Minibinder Recognition of Thiamine-Triphosphatase

The target is thiamine-triphosphatase from Eutheria.

Target sequence: MAQGLIEVERKFIPGPATEERLQELGSTLEHQITFRDSYYDTPELRLMRADHWLRQREGSGWELKCPGAAGVSGPHTEYMELTAEPAIVAKLCEVLGAEVLGAGGMAAVLGPLGLQEVASFVTKRSAWKLVLLGAEELPLRVDLDTADFGYAVGEVEALVHEEAEVPTALEKIHSLSSLLGVPAQEKPPAKLIVYLQRFQPQDYELLLEVNRSRETTGSQTSRQ

Starting binder sequence: QQRRKISINFDTEEELENASTSKLEASLKFYEKVLEASKGSSDSYTSSFFRSQYDFIKSLLESR

In silico complex, binder last:
Amino acid sequence: MAQGLIEVERKFIPGPATEERLQELGSTLEHQITFRDSYYDTPELRLMRADHWLRQREGSGWELKCPGAAGVSGPHTEYMELTAEPAIVAKLCEVLGAEVLGAGGMAAVLGPLGLQEVASFVTKRSAWKLVLLGAEELPLRVDLDTADFGYAVGEVEALVHEEAEVPTALEKIHSLSSLLGVPAQEKPPAKLIVYLQRFQPQDYELLLEVNRSRETTGSQTSRQ
Amino acid sequence: QQRRKISINFDTEEELENASTSKLEASLKFYEKVLEASKGSSDSYTSSFFRSQYDFIKSLLESR
Repeated sequence: MAQGLIEVERKFIPGPATEERLQELGSTLEHQITFRDSYYDTPELRLMRADHWLRQREGSGWELKCPGAAGVSGPHTEYMELTAEPAIVAKLCEVLGAEVLGAGGMAAVLGPLGLQEVASFVTKRSAWKLVLLGAEELPLRVDLDTADFGYAVGEVEALVHEEAEVPTALEKIHSLSSLLGVPAQEKPPAKLIVYLQRFQPQDYELLLEVNRSRETTGSQTSRQ
Repeated sequence: QQRRKISINFDTEEELENASTSKLEASLKFYEKVLEASKGSSDSYTSSFFRSQYDFIKSLLESR
């Protein structure tokens, strides 16, 4: 149970004026960090095709992003992010229909589960913090990412502790996005998806085939 | 460790027209909560957007 912590977020494409607008709104740059993400799947992309996203992030470790219990619910999609390696291994075995004996953690299961690196890239992130006027109890974070292959994408997020706070968070995220000039229905793809489109086009096309059977193909690519 | 992550994506009219009734009903309920949370807000752009989304979804449901 992720007691008292729910991350609400929305992706956008940063423009040349995004940082200036953040400064004009009174935002402060809190951190600048650089990290490598490496994504793993089977050659058939069995995880991604099941809407599971496995990565290892430099400095943070492993993460498996899984569909939440409801999946898509209204204008949002819920995921559960697992970071404890035993929980990740258990979920991977469930999704792949496998059993891996032993207590070796993620490093020990990659081979037996047929998991290989499918993408790896470096991100430079500028993390901004902002409190909207009249919303002092809900700080927002804006991450501005640039991947080493030339793709820039931003994210507005809020952290809340209860389900009842999610509508307010969505309202504030939309308000800030609007002030930054972000079109209301903009759904930029995640960095991984752009990477696959550019460098692993056979994998990208396989994901497109799977996504054609879903109601909102663009939504899935932006939710990663 | 586990963390719930909610990714927000506003559907276009075409996407809403093609959405299941179940998704439309969930969206309507969610927008009701957003509109209630924004009561008394002076941000007319935000309120107008959520109202238009609500009204459009409601009209689609009534036509089904």

All structures and binding effects described here are computed, and none is measured.

The first variant combines the binder swaps S7→R, F10→Q and K23→Q, and is predicted to bind worse than the starting design, which remains the template for further swaps. R7 loses serine's hydrogen bond to the target's E9 and brings a positive charge near the target's K11. Q10 exchanges ring contacts with the target's L170 and H174 for hydrogen bonds to target backbone, while Q23 bonds to the backbone of the target's G74. The new bonds may not repay the repulsion and lost packing.

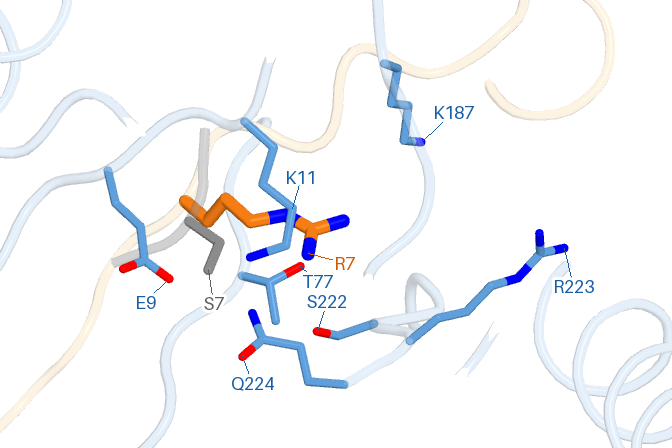
S7→R beside target E9, K11 and T77, with the old side chain gray, the new one orange and target residues blue. Dashes in these pictures mark polar contacts in a single prediction; the text goes by what most predictions agree on, which may be fewer bonds.

With D43→V and T46→H, computed binding is about the same, and the template is kept. Both original residues hydrogen-bond to the target's S175. Valine instead meets the target's L133 and G134, and histidine its S178. Either the bonds contribute little or the new contacts compensate for them.

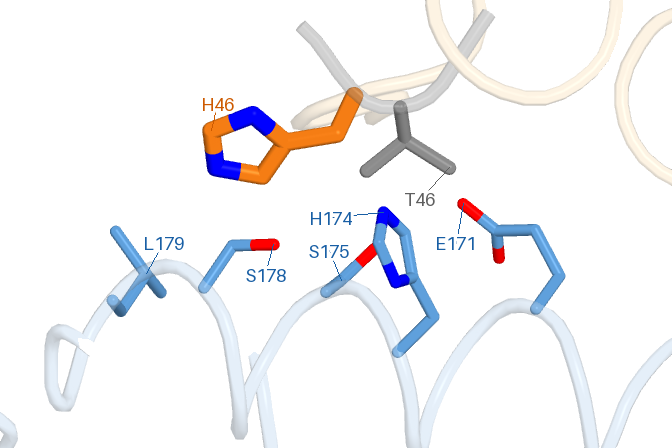
T46→H with target E171, H174, S175 and S178.

The pair I8→V and F10→Y is predicted to be harmless, though it is not adopted. Valine retains the backbone bond to the target's E9 and contact with its L170, but no longer reaches its V8, R10 or I173. Tyrosine lies against the target's P75 and H174. Preserving a branched hydrophobe and an aromatic ring may be enough here.

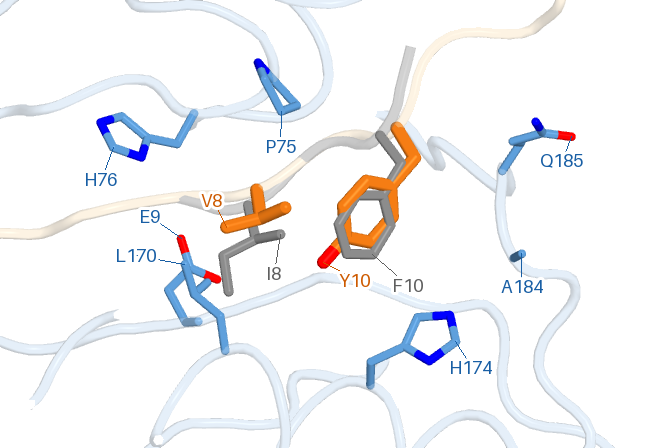
I8→V and F10→Y among target E9, P75, L170 and H174.

Swapping Q1→S and A19→Y makes little difference to the calculation, so the template stands. The bond from position 1 to the target's T83 runs between backbones and survives the swap. Position 19 has no steady contact as alanine and only grazes the target's P75 as tyrosine.

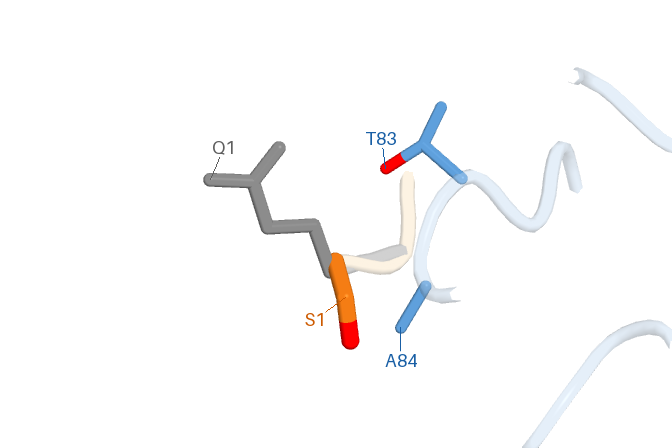
Q1→S next to target T83 and A84.

A variant carrying A19→P and Y31→L is strongly disfavored by the calculation. The binder's Y31, on the second helix, rests against the target's P75, a contact leucine does not keep. Aromatic rings pack well against proline, so this loss is a plausible cause. Position 19 stays clear of the target, although proline could also restrict that binder loop unfavorably.

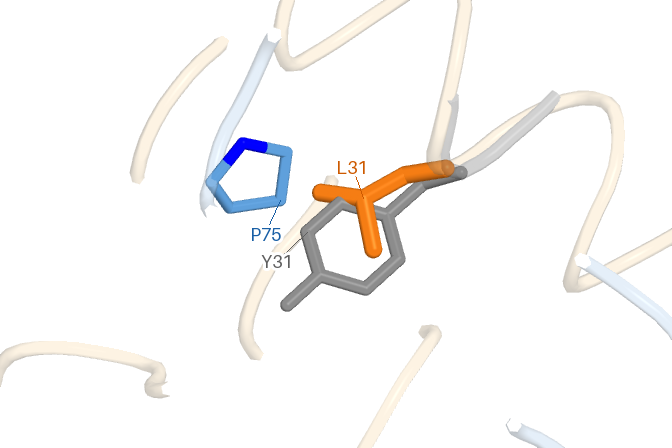
Y31→L with target P75.

When R3→N, N9→D and F50→S are made together, computed binding goes down. N3 loses the salt bridge to the target's E7. S50, on the third helix, gives up the ring's contacts with the target's L170, E171 and H174. D9 gains a salt bridge to the target's R223 and a hydrogen bond to its S222, apparently too little to offset the losses.

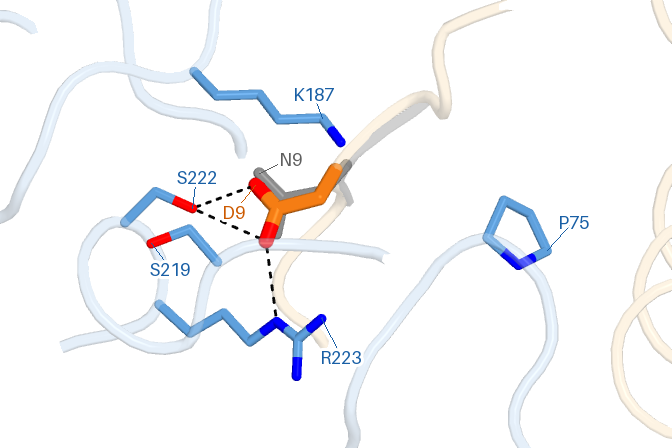
N9→D near target P75, K187, S222 and R223.

The combination of D11→Y, K23→S and A37→Y is predicted to bind much worse. Y11 trades a salt bridge with the target's K187 for contact with its P75. The short S23 no longer reaches the target's V72, and Y37 only skims the surface where alanine sat against the target's T168. Poorer seating of the second helix may contribute, but the three effects cannot be separated.

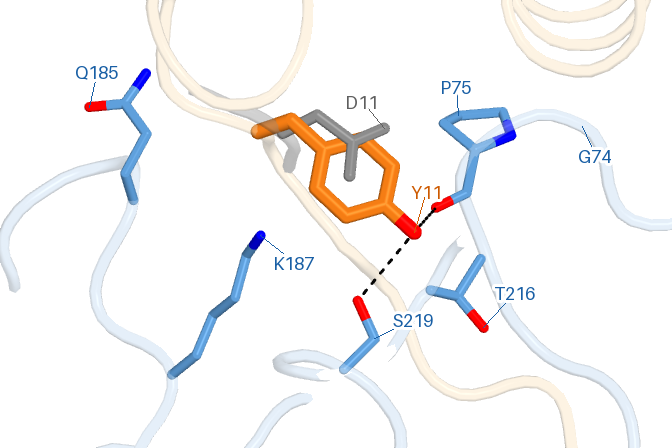
D11→Y with target P75, Q185 and K187.

For S7→N, F30→I and F50→D, computed binding falls sharply. N7 lacks the hydrogen bond to the target's E9. I30 keeps contact with the target's P75 and H76 but loses its V166, P167 and L170. D50 replaces a well-packed ring with a negative charge in the region of the target's L170 and E171. Both binder helices thus lose nonpolar contact with the same target helix, a likely source of the penalty.

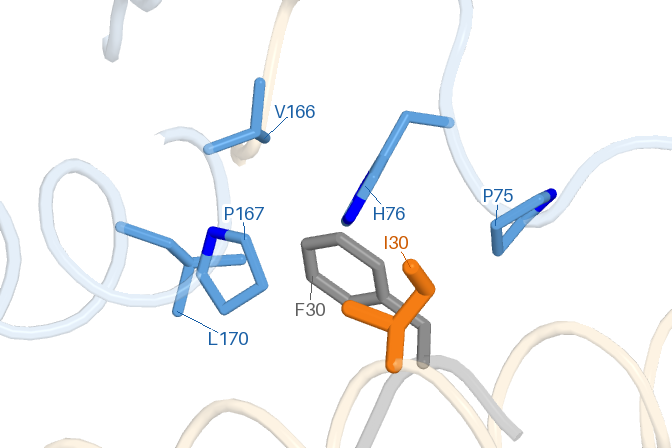
F30→I among target P75, H76, V166, P167 and L170.

Together, R3→N, S38→R and F49→L are predicted to be very harmful. The salt bridge to the target's E7 again disappears, and L49 touches the target's A184 but no longer its H174. The binder's N9 also loses its backbone bond to the target's P75. A new salt bridge from R38 to the target's E171 does not rescue the variant.

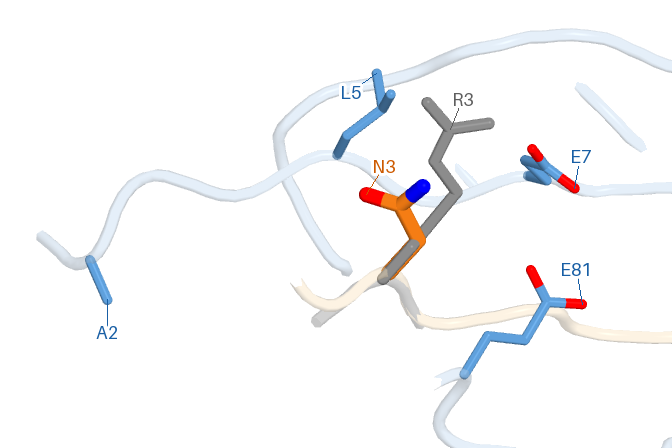
R3→N beside target L5, E7 and E81.

The swaps F10→W, S27→T and F30→Y lower computed binding greatly. T27 moves its contact from the target's G74 to P75. Although both rings grow, W10 loses the target's L170, and Y30 loses its V166 and P167. The binder's F50 also parts from the target's L170, suggesting that extra bulk disturbs the fit of this hydrophobic cluster.

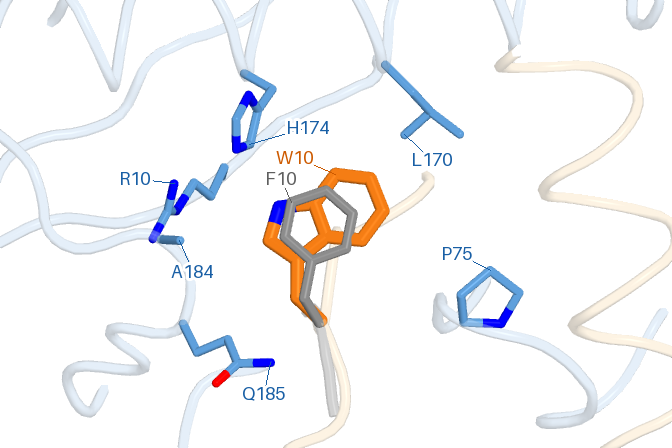
F10→W with target P75, L170, H174 and A184.

With K23→Y and Y45→E, computed binding goes up, and this variant becomes the template. Where lysine touched the target's V72, tyrosine lies against its G74 and T217 and hydrogen-bonds to the G74 backbone. Glutamine makes that bond in a disfavored variant, so the ring's packing may be the useful addition. Neither residue at position 45 has a steady target contact here, but a contribution from that swap cannot be excluded.

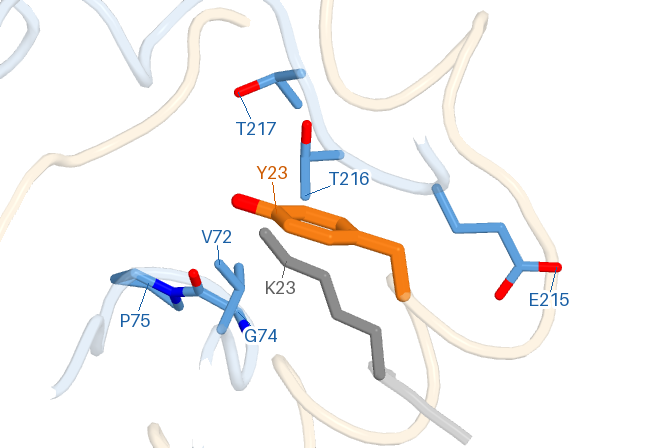
K23→Y near target V72, G74 and T217.

On this template, R3→K and F10→Y are predicted to be neutral, and neither is carried forward. Lysine preserves the salt bridge to the target's E7 and adds one to its E81, which suggests that either positive residue suits this acidic spot. Tyrosine keeps the ring against the target's P75 and H174 and also reaches its Q185.

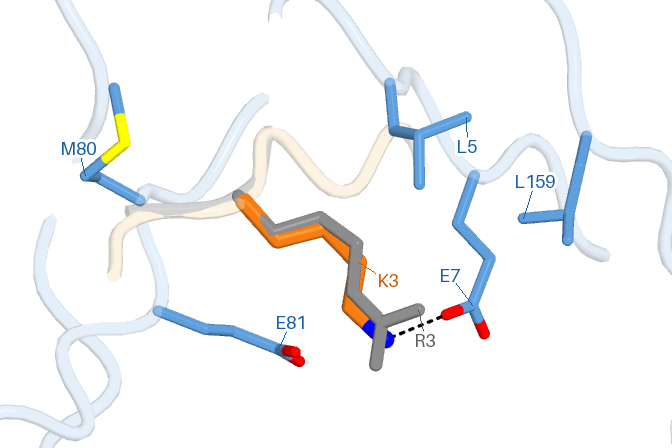
R3→K beside target E7, M80 and E81.

Introducing I6→T and Y31→Q gives a variant predicted to bind far worse. Threonine maintains the strand's backbone bonds but loses side-chain contact with the target's own I6 and with its V166. Glutamine does not hold the target's P75. Each swap puts a smaller, more polar group where nonpolar surfaces met, and either could account for the decline.

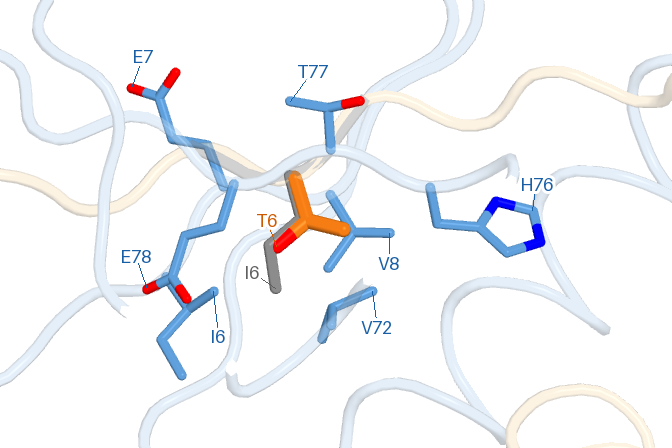
I6→T in the binder, with target I6, V8, H76 and E78.

The pairing of S20→K with Y31→M is heavily disfavored by the calculation. The binder shifts on the target, with K20 forming a salt bridge to the target's E171 and M31 meeting its E163 instead of P75. The binder's F10 also leaves the target's P75. The ring at position 31 may help set the binding position, though the new charge could also drive the shift.

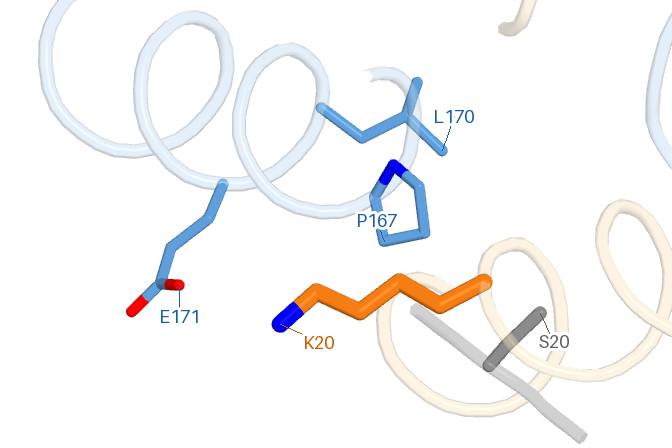
S20→K near target P167, L170 and E171, with the old binder laid onto the new pose.

A variant with I6→L, F30→Y and D43→E is predicted to bind worse. Leucine keeps the old contacts and adds the target's V8 and E78. Y30, however, loses the target's L170, and E43 loses the hydrogen bond to its S175. Both variants with Y30 shed contact with the target helix, hinting that the added hydroxyl fits poorly there.

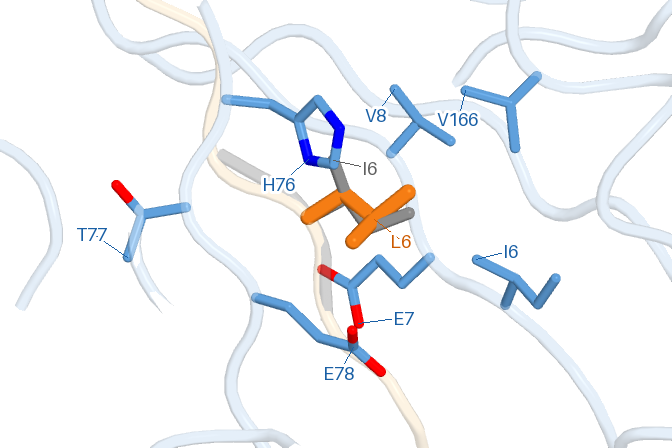
I6→L in the binder, among target I6, V8, H76, E78 and V166.

The set D11→A, F30→L and A37→G is favored by the calculation and becomes the template. Leucine retains the target's P75, H76 and L170 and adds its P167, perhaps because a smaller, flexible hydrophobe fits better between the target's strand and helix. The binder's F10 also regains the target's L170. A11 gives up a salt bridge to the target's K187 and a hydrogen bond to its T217, and G37 loses contact altogether, so their own contacts do not explain the gain.

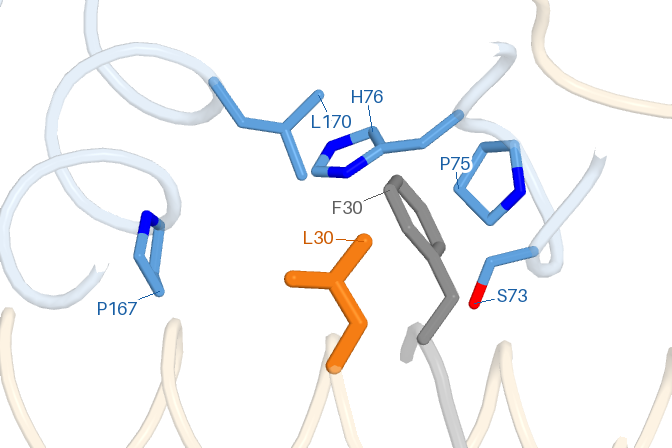
F30→L among target P75, H76, P167 and L170.

Making N9→S and L30→F brings computed binding down. Serine keeps the backbone bond to the target's P75 but loses the hydrogen bond to its S222. The restored phenylalanine misses the target's P167, and the binder's I8 and F10 lose some packing. This is consistent with a preference for leucine, although the swap at position 9 may share the cost.

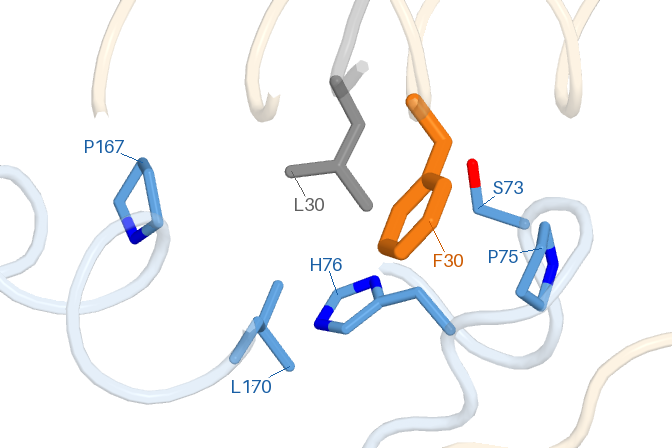
L30→F with target S73, P75, H76, P167 and L170.

Combining Q2→E with L30→F is predicted to be strongly harmful. F30 again lacks contact with the target's P167, while E2 touches the target's M80 and L82 just as glutamine did. These contacts do not explain the size of the drop. One possibility is that a negative charge is unwelcome beside the target's acidic strands.

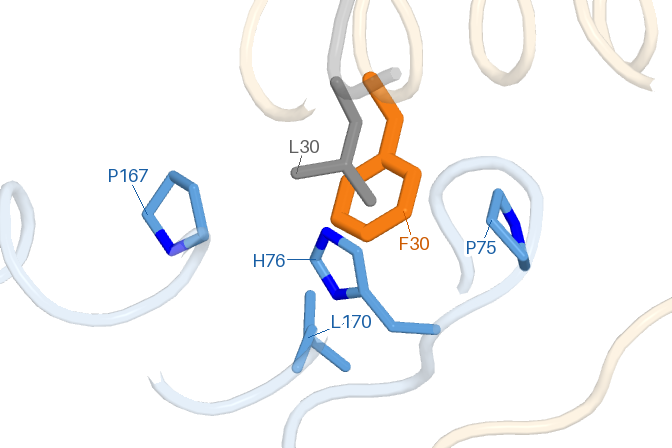
L30→F beside target P75, H76, P167 and L170.

The best design overall carries D11→A, K23→Y, F30→L, A37→G and Y45→E. It is predicted to bind far better than the starting design, with a confidently modelled interface.

Final binder sequence: QQRRKISINFATEEELENASTSYLEASLKLYEKVLEGSKGSSDSETSSFFRSQYDFIKSLLESR

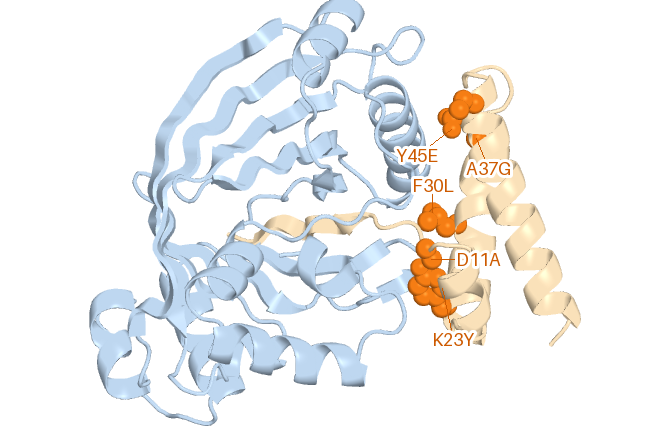
The whole final complex, with the target pale blue, the binder pale orange and side chains that differ from the start as orange spheres.

The predictions favor a binder whose first strand pairs through its backbone with the target's strands around E7 to E9 and T77 to E81. Positive side chains at binder positions 3, 4 and 5 complement the glutamates there, with arginine or lysine acceptable at 3. Branched hydrophobes at 6 and 8 cover the neighboring nonpolar surface, and S7 and N9 supply hydrogen bonds.

They also favor a close hydrophobic fit around the target's P75, P167, L170 and H174. In the binder this means phenylalanine or tyrosine at 10, leucine at 30, and aromatic rings at 31, 49 and 50. At the edges, the binder's Y23 meets the target's G74, and in the final model its E45 hydrogen-bonds to the target's H174 and S178.

The calculation disfavors variants that remove the rings at 31, 49 or 50, put tryptophan or glutamine at 10, put a ring back at 30, or make position 6 polar. The same holds for losing the positive charge at 3, adding one at 7, or adding a negative charge at 2. New salt bridges do not rescue variants that lose central packing. Because every variant contains several swaps, each of these preferences is an inference, firmest where it recurs, as at positions 30 and 31.